A binder for this site on a bacterial helix-turn-helix domain protein has to handle mixed chemistry. A helix and the loop after it present acidic and basic side chains among uncharged ones, with a nonpolar stretch of strand nearby. Covering such a surface means shielding its nonpolar parts from water without stranding its charges or its backbone polar groups.

The target sequence is: MKAARLETSPRLQRVLDYLSDGREHSTLDIVVGASVCAVNSCIAELRANGYHITCRREGDVWLYRLVARAEAA

The starting binder, a nanobody, is: QVQLQESGGGLVQAGGSLRLSCATSTHLSNLRAVAWFRQAPGKEREFVAVLRLLIDRPDYANSVKNRFTISRDNAKNTVYLQMNSLKPEDTAVYYCAASKGVVLYPRPEEFDNWGQGTQVTVSS

Structure prediction before any mutation:
Amino acid sequence: MKAARLETSPRLQRVLDYLSDGREHSTLDIVVGASVCAVNSCIAELRANGYHITCRREGDVWLYRLVARAEAA
Amino acid sequence: QVQLQESGGGLVQAGGSLRLSCATSTHLSNLRAVAWFRQAPGKEREFVAVLRLLIDRPDYANSVKNRFTISRDNAKNTVYLQMNSLKPEDTAVYYCAASKGVVLYPRPEEFDNWGQGTQVTVSS
Repeated sequence: MKAARLETSPRLQRVLDYLSDGREHSTLDIVVGASVCAVNSCIAELRANGYHITCRREGDVWLYRLVARAEAA
Repeated sequence: QVQLQESGGGLVQAGGSLRLSCATSTHLSNLRAVAWFRQAPGKEREFVAVLRLLIDRPDYANSVKNRFTISRDNAKNTVYLQMNSLKPEDTAVYYCAASKGVVLYPRPEEFDNWGQGTQVTVSS
């Protein structure tokens, strides 16, 4: 299945808005802050919609960050 | 199309508090973000606070963090800026702005609709 379109996916919109502060957020932060369950899927779908999201590991947690370059300009 | 009306500005002594209101002509559920900006004489309009409405998440400029609080009242279609511990450098015209789309970086060009502004003056 192809990634859901951002404009018709409330869960993708919530995740995008949560990451829009440009800071790093853990998987749990995103679950709680954006009210979603499948964070990895949401990140993959946002990437497919053209958003640049980095991921790094700190200890046993994964940290995601929306890079400023994601906007079309 | 969306009309925004600021109120609550005025003159206040340093250390004092004010609450600004931004009444919107639409339900807040129709908006994605509401923000406050301010402009002091001779300066560019600067970001103060934003409320991302889908996730009810506030964010603040470093200069106002822990002193200002953005909040909303859905029943009144109104967003508030509670300003505490005011300083003379907070003196500016405060503008409310709204967007129906995602706001990645709260810059003035990210917002579709603007109020006329309300003057806040903090005397020493």

Residues are numbered sequentially along each chain, not by an antibody convention. Every structure and outcome described here comes from a prediction model, and binding has not been measured.

In the starting model, the binder's CDR1 and CDR2 loops meet the target's helix around Gln13, Asp17 and Tyr18, with salt bridges from binder Arg32 to target Asp17 and from binder Arg57 to target Asp21. CDR3 reaches the target's Leu16 and Leu66. Each step makes a change to the working design, the best found up to that point, and is compared with it.

The first step, R52G, removes a CDR2 side chain that lies against the target's Asp17 and Ser20. The variant scores below the working design and is set aside. The model cannot place it on the target with confidence, so its contacts are unknown. Glycine probably leaves a gap over the helix, takes a positive charge away from an acidic neighborhood and loosens the loop.

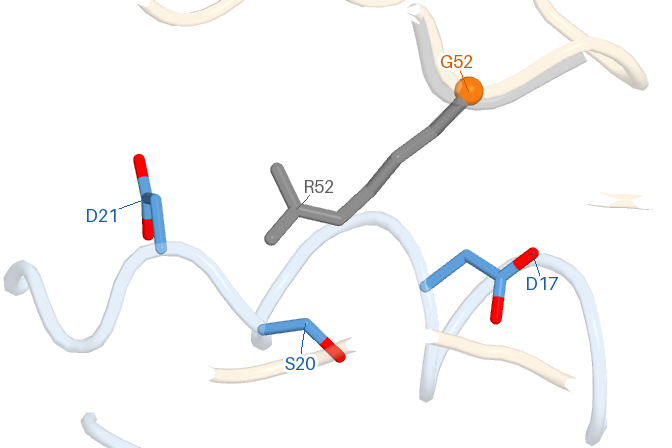
R52G laid onto the earlier design's pose, near target Asp17, Ser20 and Asp21, with the old side chain in gray, the new one in orange and target residues in blue. Each close-up shows one of several predicted models, with close polar atoms joined by dashes; the description keeps to bonds found in a majority of the models.

L54Y replaces a CDR2 leucine that rests on Gln13 of the target helix. This change is predicted to destabilize the complex and is not kept. No reliable binding mode emerges. Tyrosine brings both a ring and a hydroxyl, and this step cannot tell which of them, if either, is poorly accommodated.

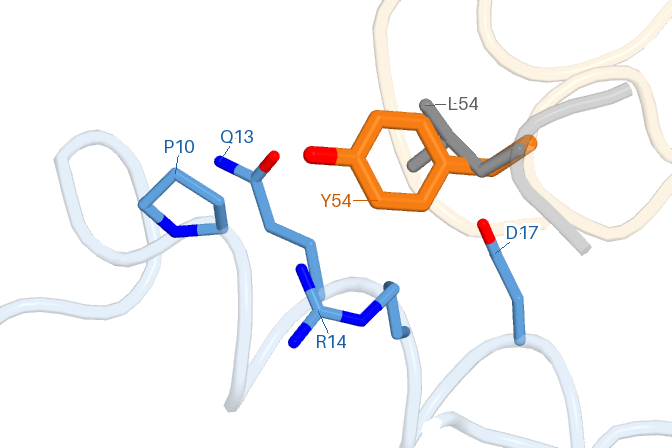
L54Y beside target Pro10, Gln13, Arg14 and Asp17.

R107K exchanges one basic residue for another at a CDR3 position with no persistent target contact. The change is predicted to be neutral, and the working design keeps its arginine. Although the variant's placement is uncertain, the result is consistent with a charge-preserving swap outside the interface.

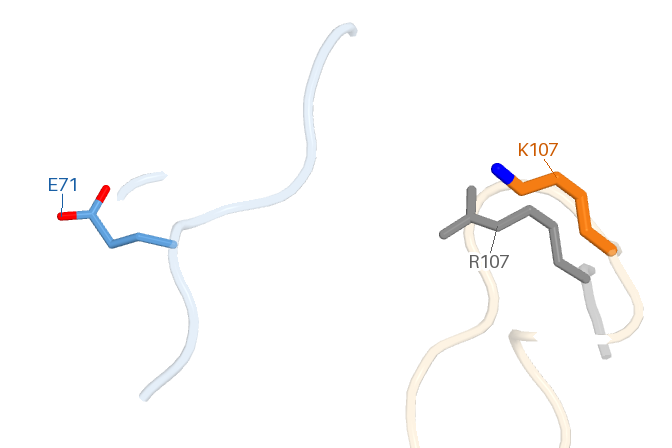
R107K with target Glu71.

In CDR2, D59A removes a carboxylate that only grazes Asp21 and Arg23 in the target loop. The variant is expected to be a weaker binder, so Asp59 stays. Its docking is unresolved, and such faint starting contacts explain little. The aspartate may offer a favorable charge to the target's Arg23 or help organize its own loop.

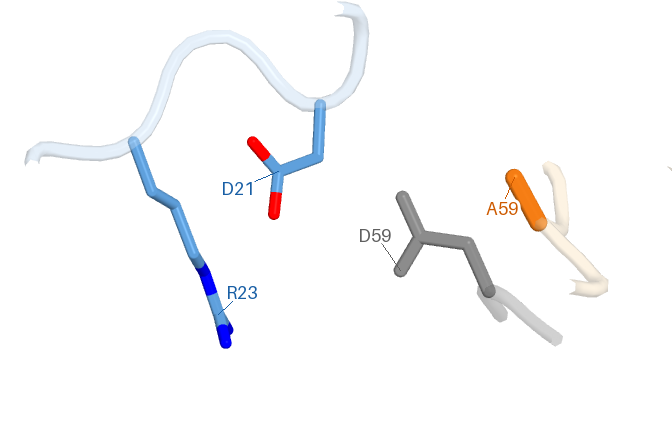
D59A near target Asp21 and Arg23.

I55Q puts a polar amide in place of the CDR2 isoleucine that sits against the target's Arg14, Asp17 and Tyr18. The change is predicted to be deleterious and is dropped. The model finds no dependable orientation for this variant. Even charged and polar residues have hydrocarbon portions, and a compact nonpolar side chain plausibly covers these better than a long, flexible glutamine does.

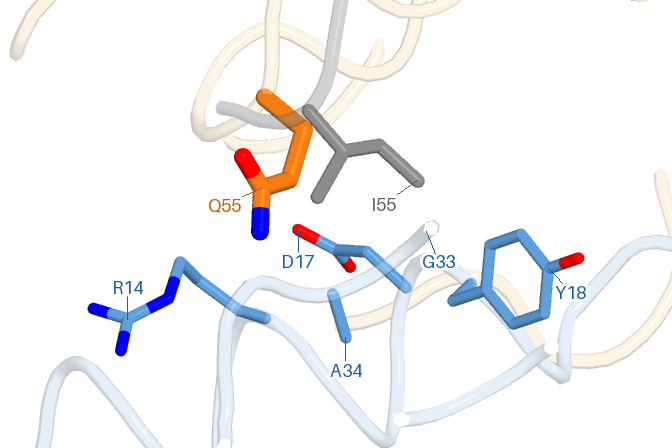
I55Q among target Arg14, Asp17, Tyr18, Gly33 and Ala34.

Y105D turns a CDR3 tyrosine, in marginal contact with the target's Leu66 and Val67, into an aspartate. It scores below the working design, which remains unchanged. There is no trustworthy pose to inspect, but a carboxylate is costly to pull out of water, and these nonpolar target side chains would offer nothing in return.

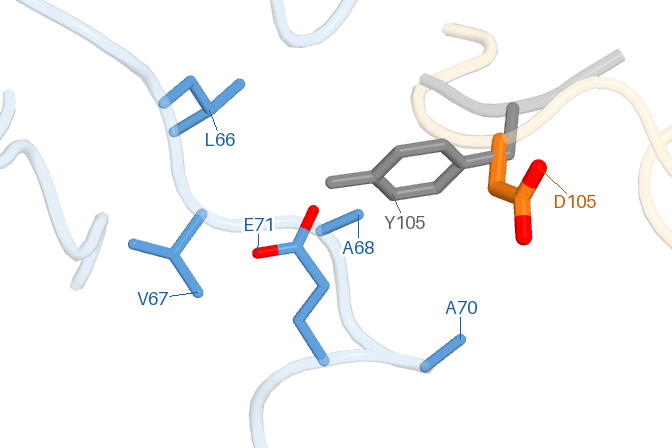
Y105D near target Leu66, Val67, Ala68, Ala70 and Glu71.

The neighboring change, L104F, concerns a CDR3 leucine that meets Leu66 on the target's strand. It is predicted to stabilize the complex, and the variant becomes the working design. Phe104 retains the Leu66 contact and extends to the target's Leu16, Ser20, Tyr51 and Arg69. The broad, rigid ring appears to span the surface between helix and strand, of which leucine reached only a part.

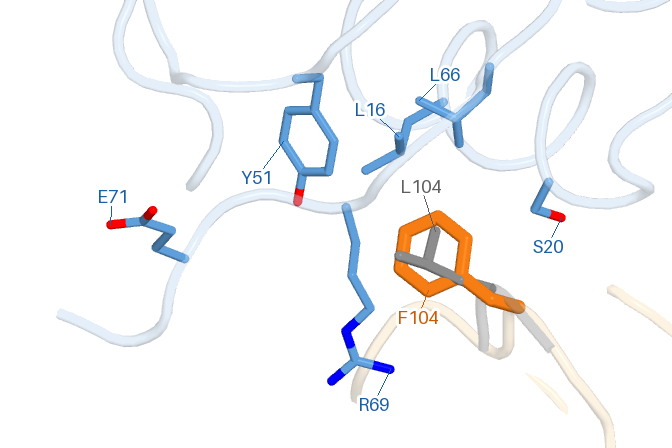
L104F among target Leu16, Ser20, Tyr51, Leu66, Arg69 and Glu71.

R57P alters a CDR2 arginine that lies along the target's Tyr18, hydrogen bonds to that residue's backbone and forms a salt bridge with Asp21, while sitting close to the like-charged Arg23. The variant scores far below the working design and is discarded. It cannot be positioned with any assurance. Proline has neither a charge nor a hydrogen bond donor, so it cannot reproduce the arginine's polar interactions, and its ring may also distort the loop.

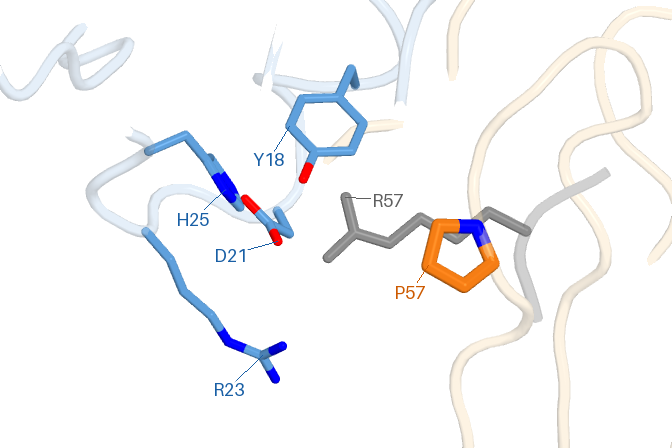
R57P superimposed on the earlier design's pose, with target Tyr18, Asp21, Arg23 and His25.

I55L revisits the binder isoleucine that touches target Arg14, Asp17 and Tyr18, substituting its isomer. A weaker binder is expected, and the change is not retained. The binding mode is again undetermined. Because size and hydrophobicity hardly differ, shape is the likely issue: isoleucine branches at the beta carbon, next to the backbone, whereas leucine branches one carbon farther out.

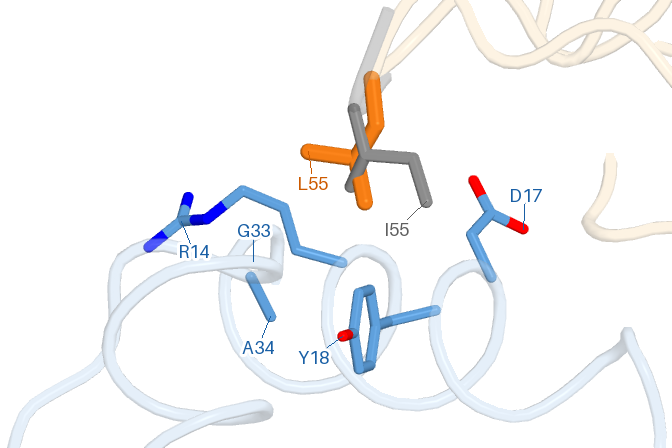
L55 from the I55L change, with target Arg14, Asp17, Tyr18, Gly33 and Ala34.

I55V shortens the same isoleucine, still against target Arg14, Asp17 and Tyr18, by one carbon. This change is predicted to be beneficial and joins L104F in the working design. Val55 touches the same target residues, and the binder's Arg57 gains a hydrogen bond to Tyr18. Taken with the glutamine and leucine results, this suggests a preference for a short, beta-branched side chain, which may let CDR2 settle more closely on the helix.

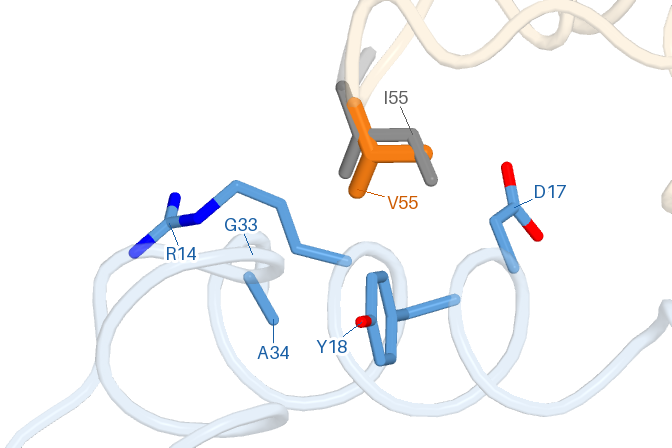
I55V with target Arg14, Asp17, Tyr18, Gly33 and Ala34.

E109S removes a negative charge from a CDR3 position that has no lasting contact with the target. The variant scores level with the working design and is not adopted. Ser109 also stays clear of the target, so there is apparently little for either side chain to contribute.

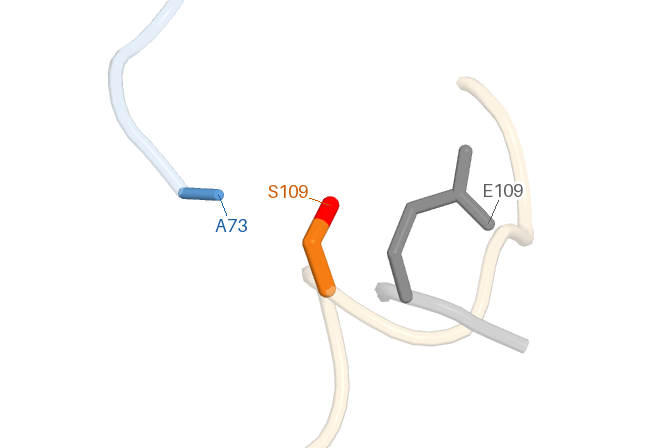
E109S with target Ala73.

Y105G deletes the side chain of the binder's Tyr105, which in the current working design no longer touches the target consistently. The variant is expected to be a stronger binder and is carried forward. The backbone of Gly105 now hydrogen bonds to the backbone of target Ser20. Binder Phe104 picks up the target's Gly22 and Val67, while binder Val55 loses contact with Asp17. Glycine's small size and conformational freedom probably let the CDR3 main chain approach the target. That would also fit the earlier result with aspartate, which removes the ring but adds a charge and lacks this freedom.

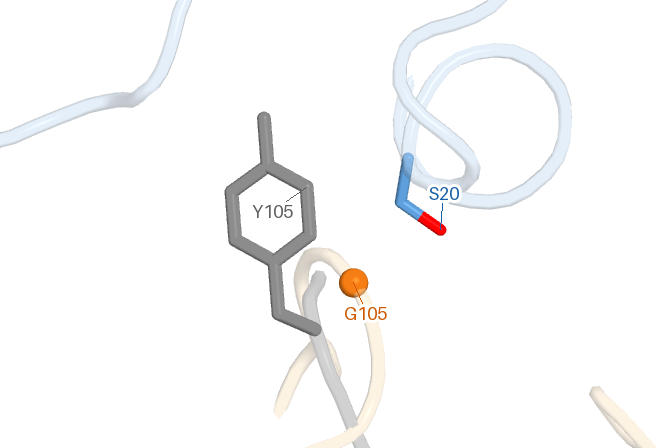
Y105G with target Ser20.

V102M lengthens a CDR3 side chain that contacts Leu16 and Asp17 on the target helix. The variant scores above the working design and replaces it. Met102 keeps those contacts and also reaches Ser20, and the model registers a hydrogen bond from binder Arg57 to the Tyr18 backbone that it had not held just before. An unbranched, flexible, nonpolar side chain can plausibly follow the helix surface farther than valine can.

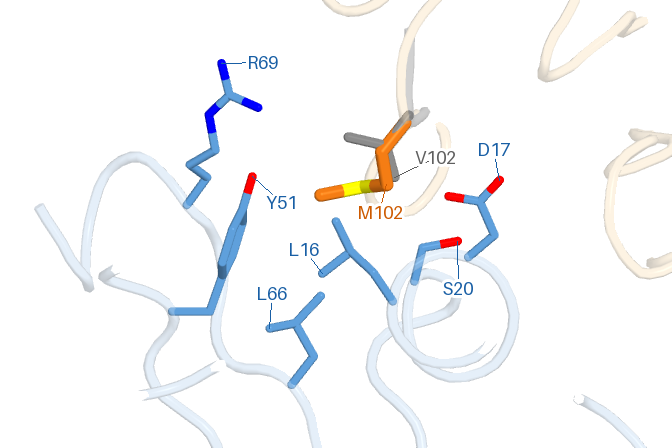
V102M among target Leu16, Asp17, Ser20, Tyr51, Leu66 and Arg69.

F104L restores the original leucine in CDR3, where the phenylalanine now covers target Ser20, Gly22, Leu66, Val67 and Ala68. The reversal is predicted to destabilize the complex substantially, so Phe104 remains. Leu104 holds on to Ser20, Leu66 and Ala68 and touches Arg69, but gives up Gly22 and Val67. In CDR2, Val55 regains target Asp17 and Tyr18, while Arg57 loses its hydrogen bond to the Tyr18 backbone. The ring therefore seems to help set the position of the whole binder, and it is favored over leucine in both backgrounds tested.

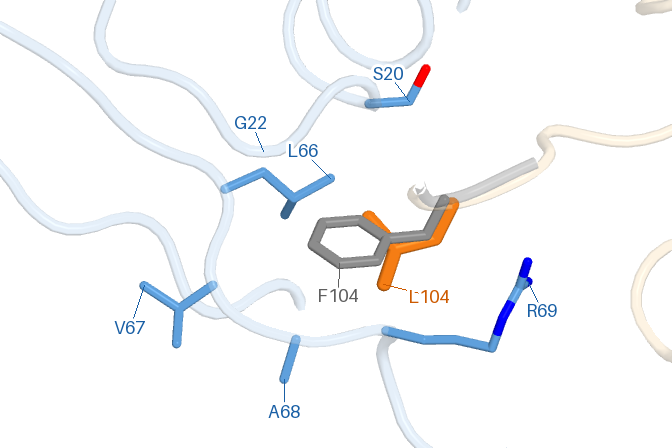
F104L with target Ser20, Gly22, Leu66, Val67, Ala68 and Arg69.

N30D introduces a negative charge in CDR1, at an asparagine with no stable target contact. The predicted effect is neutral, and Asn30 is left in place. The aspartate does not engage the target either, as might be expected for a residue of similar shape away from the interface.

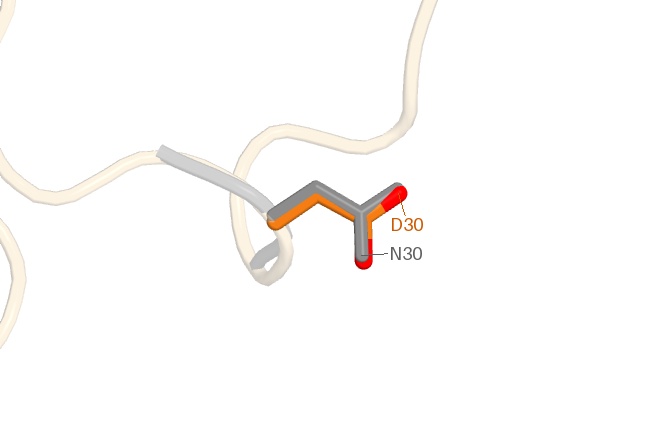
N30D, with no target residue close enough to be drawn.

D59W places a large aromatic group at the binder's Asp59, which by this stage forms a salt bridge with target Arg23 despite lying near the like-charged Asp21. The variant is expected to be a much weaker binder and is not pursued. No well-defined complex is obtained. Both alanine and tryptophan score below aspartate here, pointing to the lost carboxylate as a shared cause, and tryptophan's bulk may add crowding.

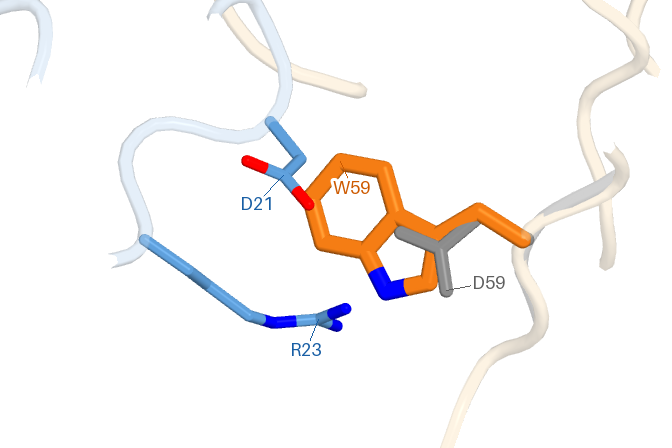
D59W overlaid on the earlier design's pose, near target Asp21 and Arg23.

R57Y offers an aromatic ring in place of the binder arginine that flanks target Tyr18, bonds to its backbone and pairs with Asp21, close to Arg23. The change is predicted to be strongly deleterious, and the arginine is retained. The model leaves this variant's orientation unsettled. Tyrosine keeps considerable size and can donate a hydrogen bond, yet fares poorly as proline did, suggesting that the position depends on arginine's charge and reach.

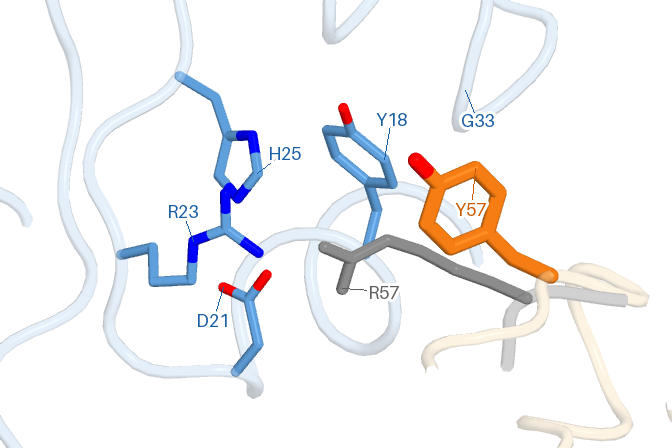
R57Y with target Tyr18, Asp21, Arg23, His25 and Gly33.

L54F tests a ring without a hydroxyl at the CDR2 leucine that still leans on target Gln13. It scores about the same as the working design, which keeps Leu54. Phe54 touches both Gln13 and Asp17, and binder Arg32 adds packing against Asp17, but binder Arg52 loses Asp21 and Met102 loses Asp17. These shifts may simply offset each other. The contrast with L54Y could implicate the hydroxyl, although the two changes are made in different backgrounds.

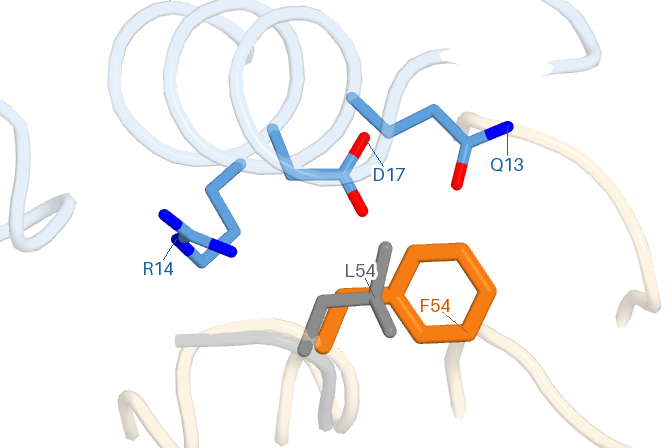
L54F beside target Gln13, Arg14 and Asp17.

The best design overall carries I55V/V102M/L104F/Y105G. It scores far above the starting nanobody, and its predicted interface is of moderate confidence.

Its sequence is: QVQLQESGGGLVQAGGSLRLSCATSTHLSNLRAVAWFRQAPGKEREFVAVLRLLVDRPDYANSVKNRFTISRDNAKNTVYLQMNSLKPEDTAVYYCAASKGMVFGPRPEEFDNWGQGTQVTVSS

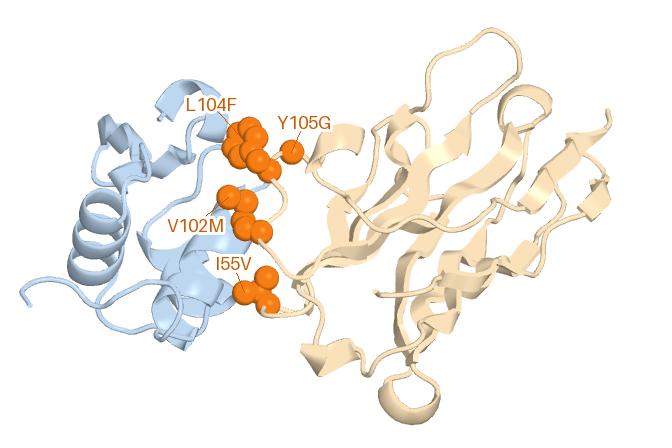
The whole final complex, with the target in pale blue, the binder in pale orange and the side chains that differ from the start as orange spheres.

For this target, the predictions favor a charged CDR2 paired with a largely nonpolar, close-fitting CDR3. In CDR2, they favor Arg57 for the target's Asp21 and Tyr18 backbone, Asp59 opposite Arg23, and Arg52, which hydrogen bonds to Ser20 in the final model. Position 55 is best served by a small beta-branched residue, with valine ending up against target Arg14 and Ala34, while position 54 accepts leucine or phenylalanine over Gln13. In CDR1, Arg32 maintains a salt bridge with Asp17, though no step tests its importance.

In CDR3, the predictions favor methionine at 102 along the target helix, phenylalanine at 104 reaching from Ser20 and Gly22 to Leu66, Val67 and Ala68, and glycine at 105. This arrangement lets the binder's main chain at Val103 and Gly105 hydrogen bond to target Ser20. They disfavor the tested replacements of the charged residues at 52, 57 and 59, as well as tyrosine at 54, glutamine or leucine at 55, leucine at 104 and aspartate at 105. The changes tried at binder positions 30, 107 and 109, which lack steady target contact, offer no predicted gain.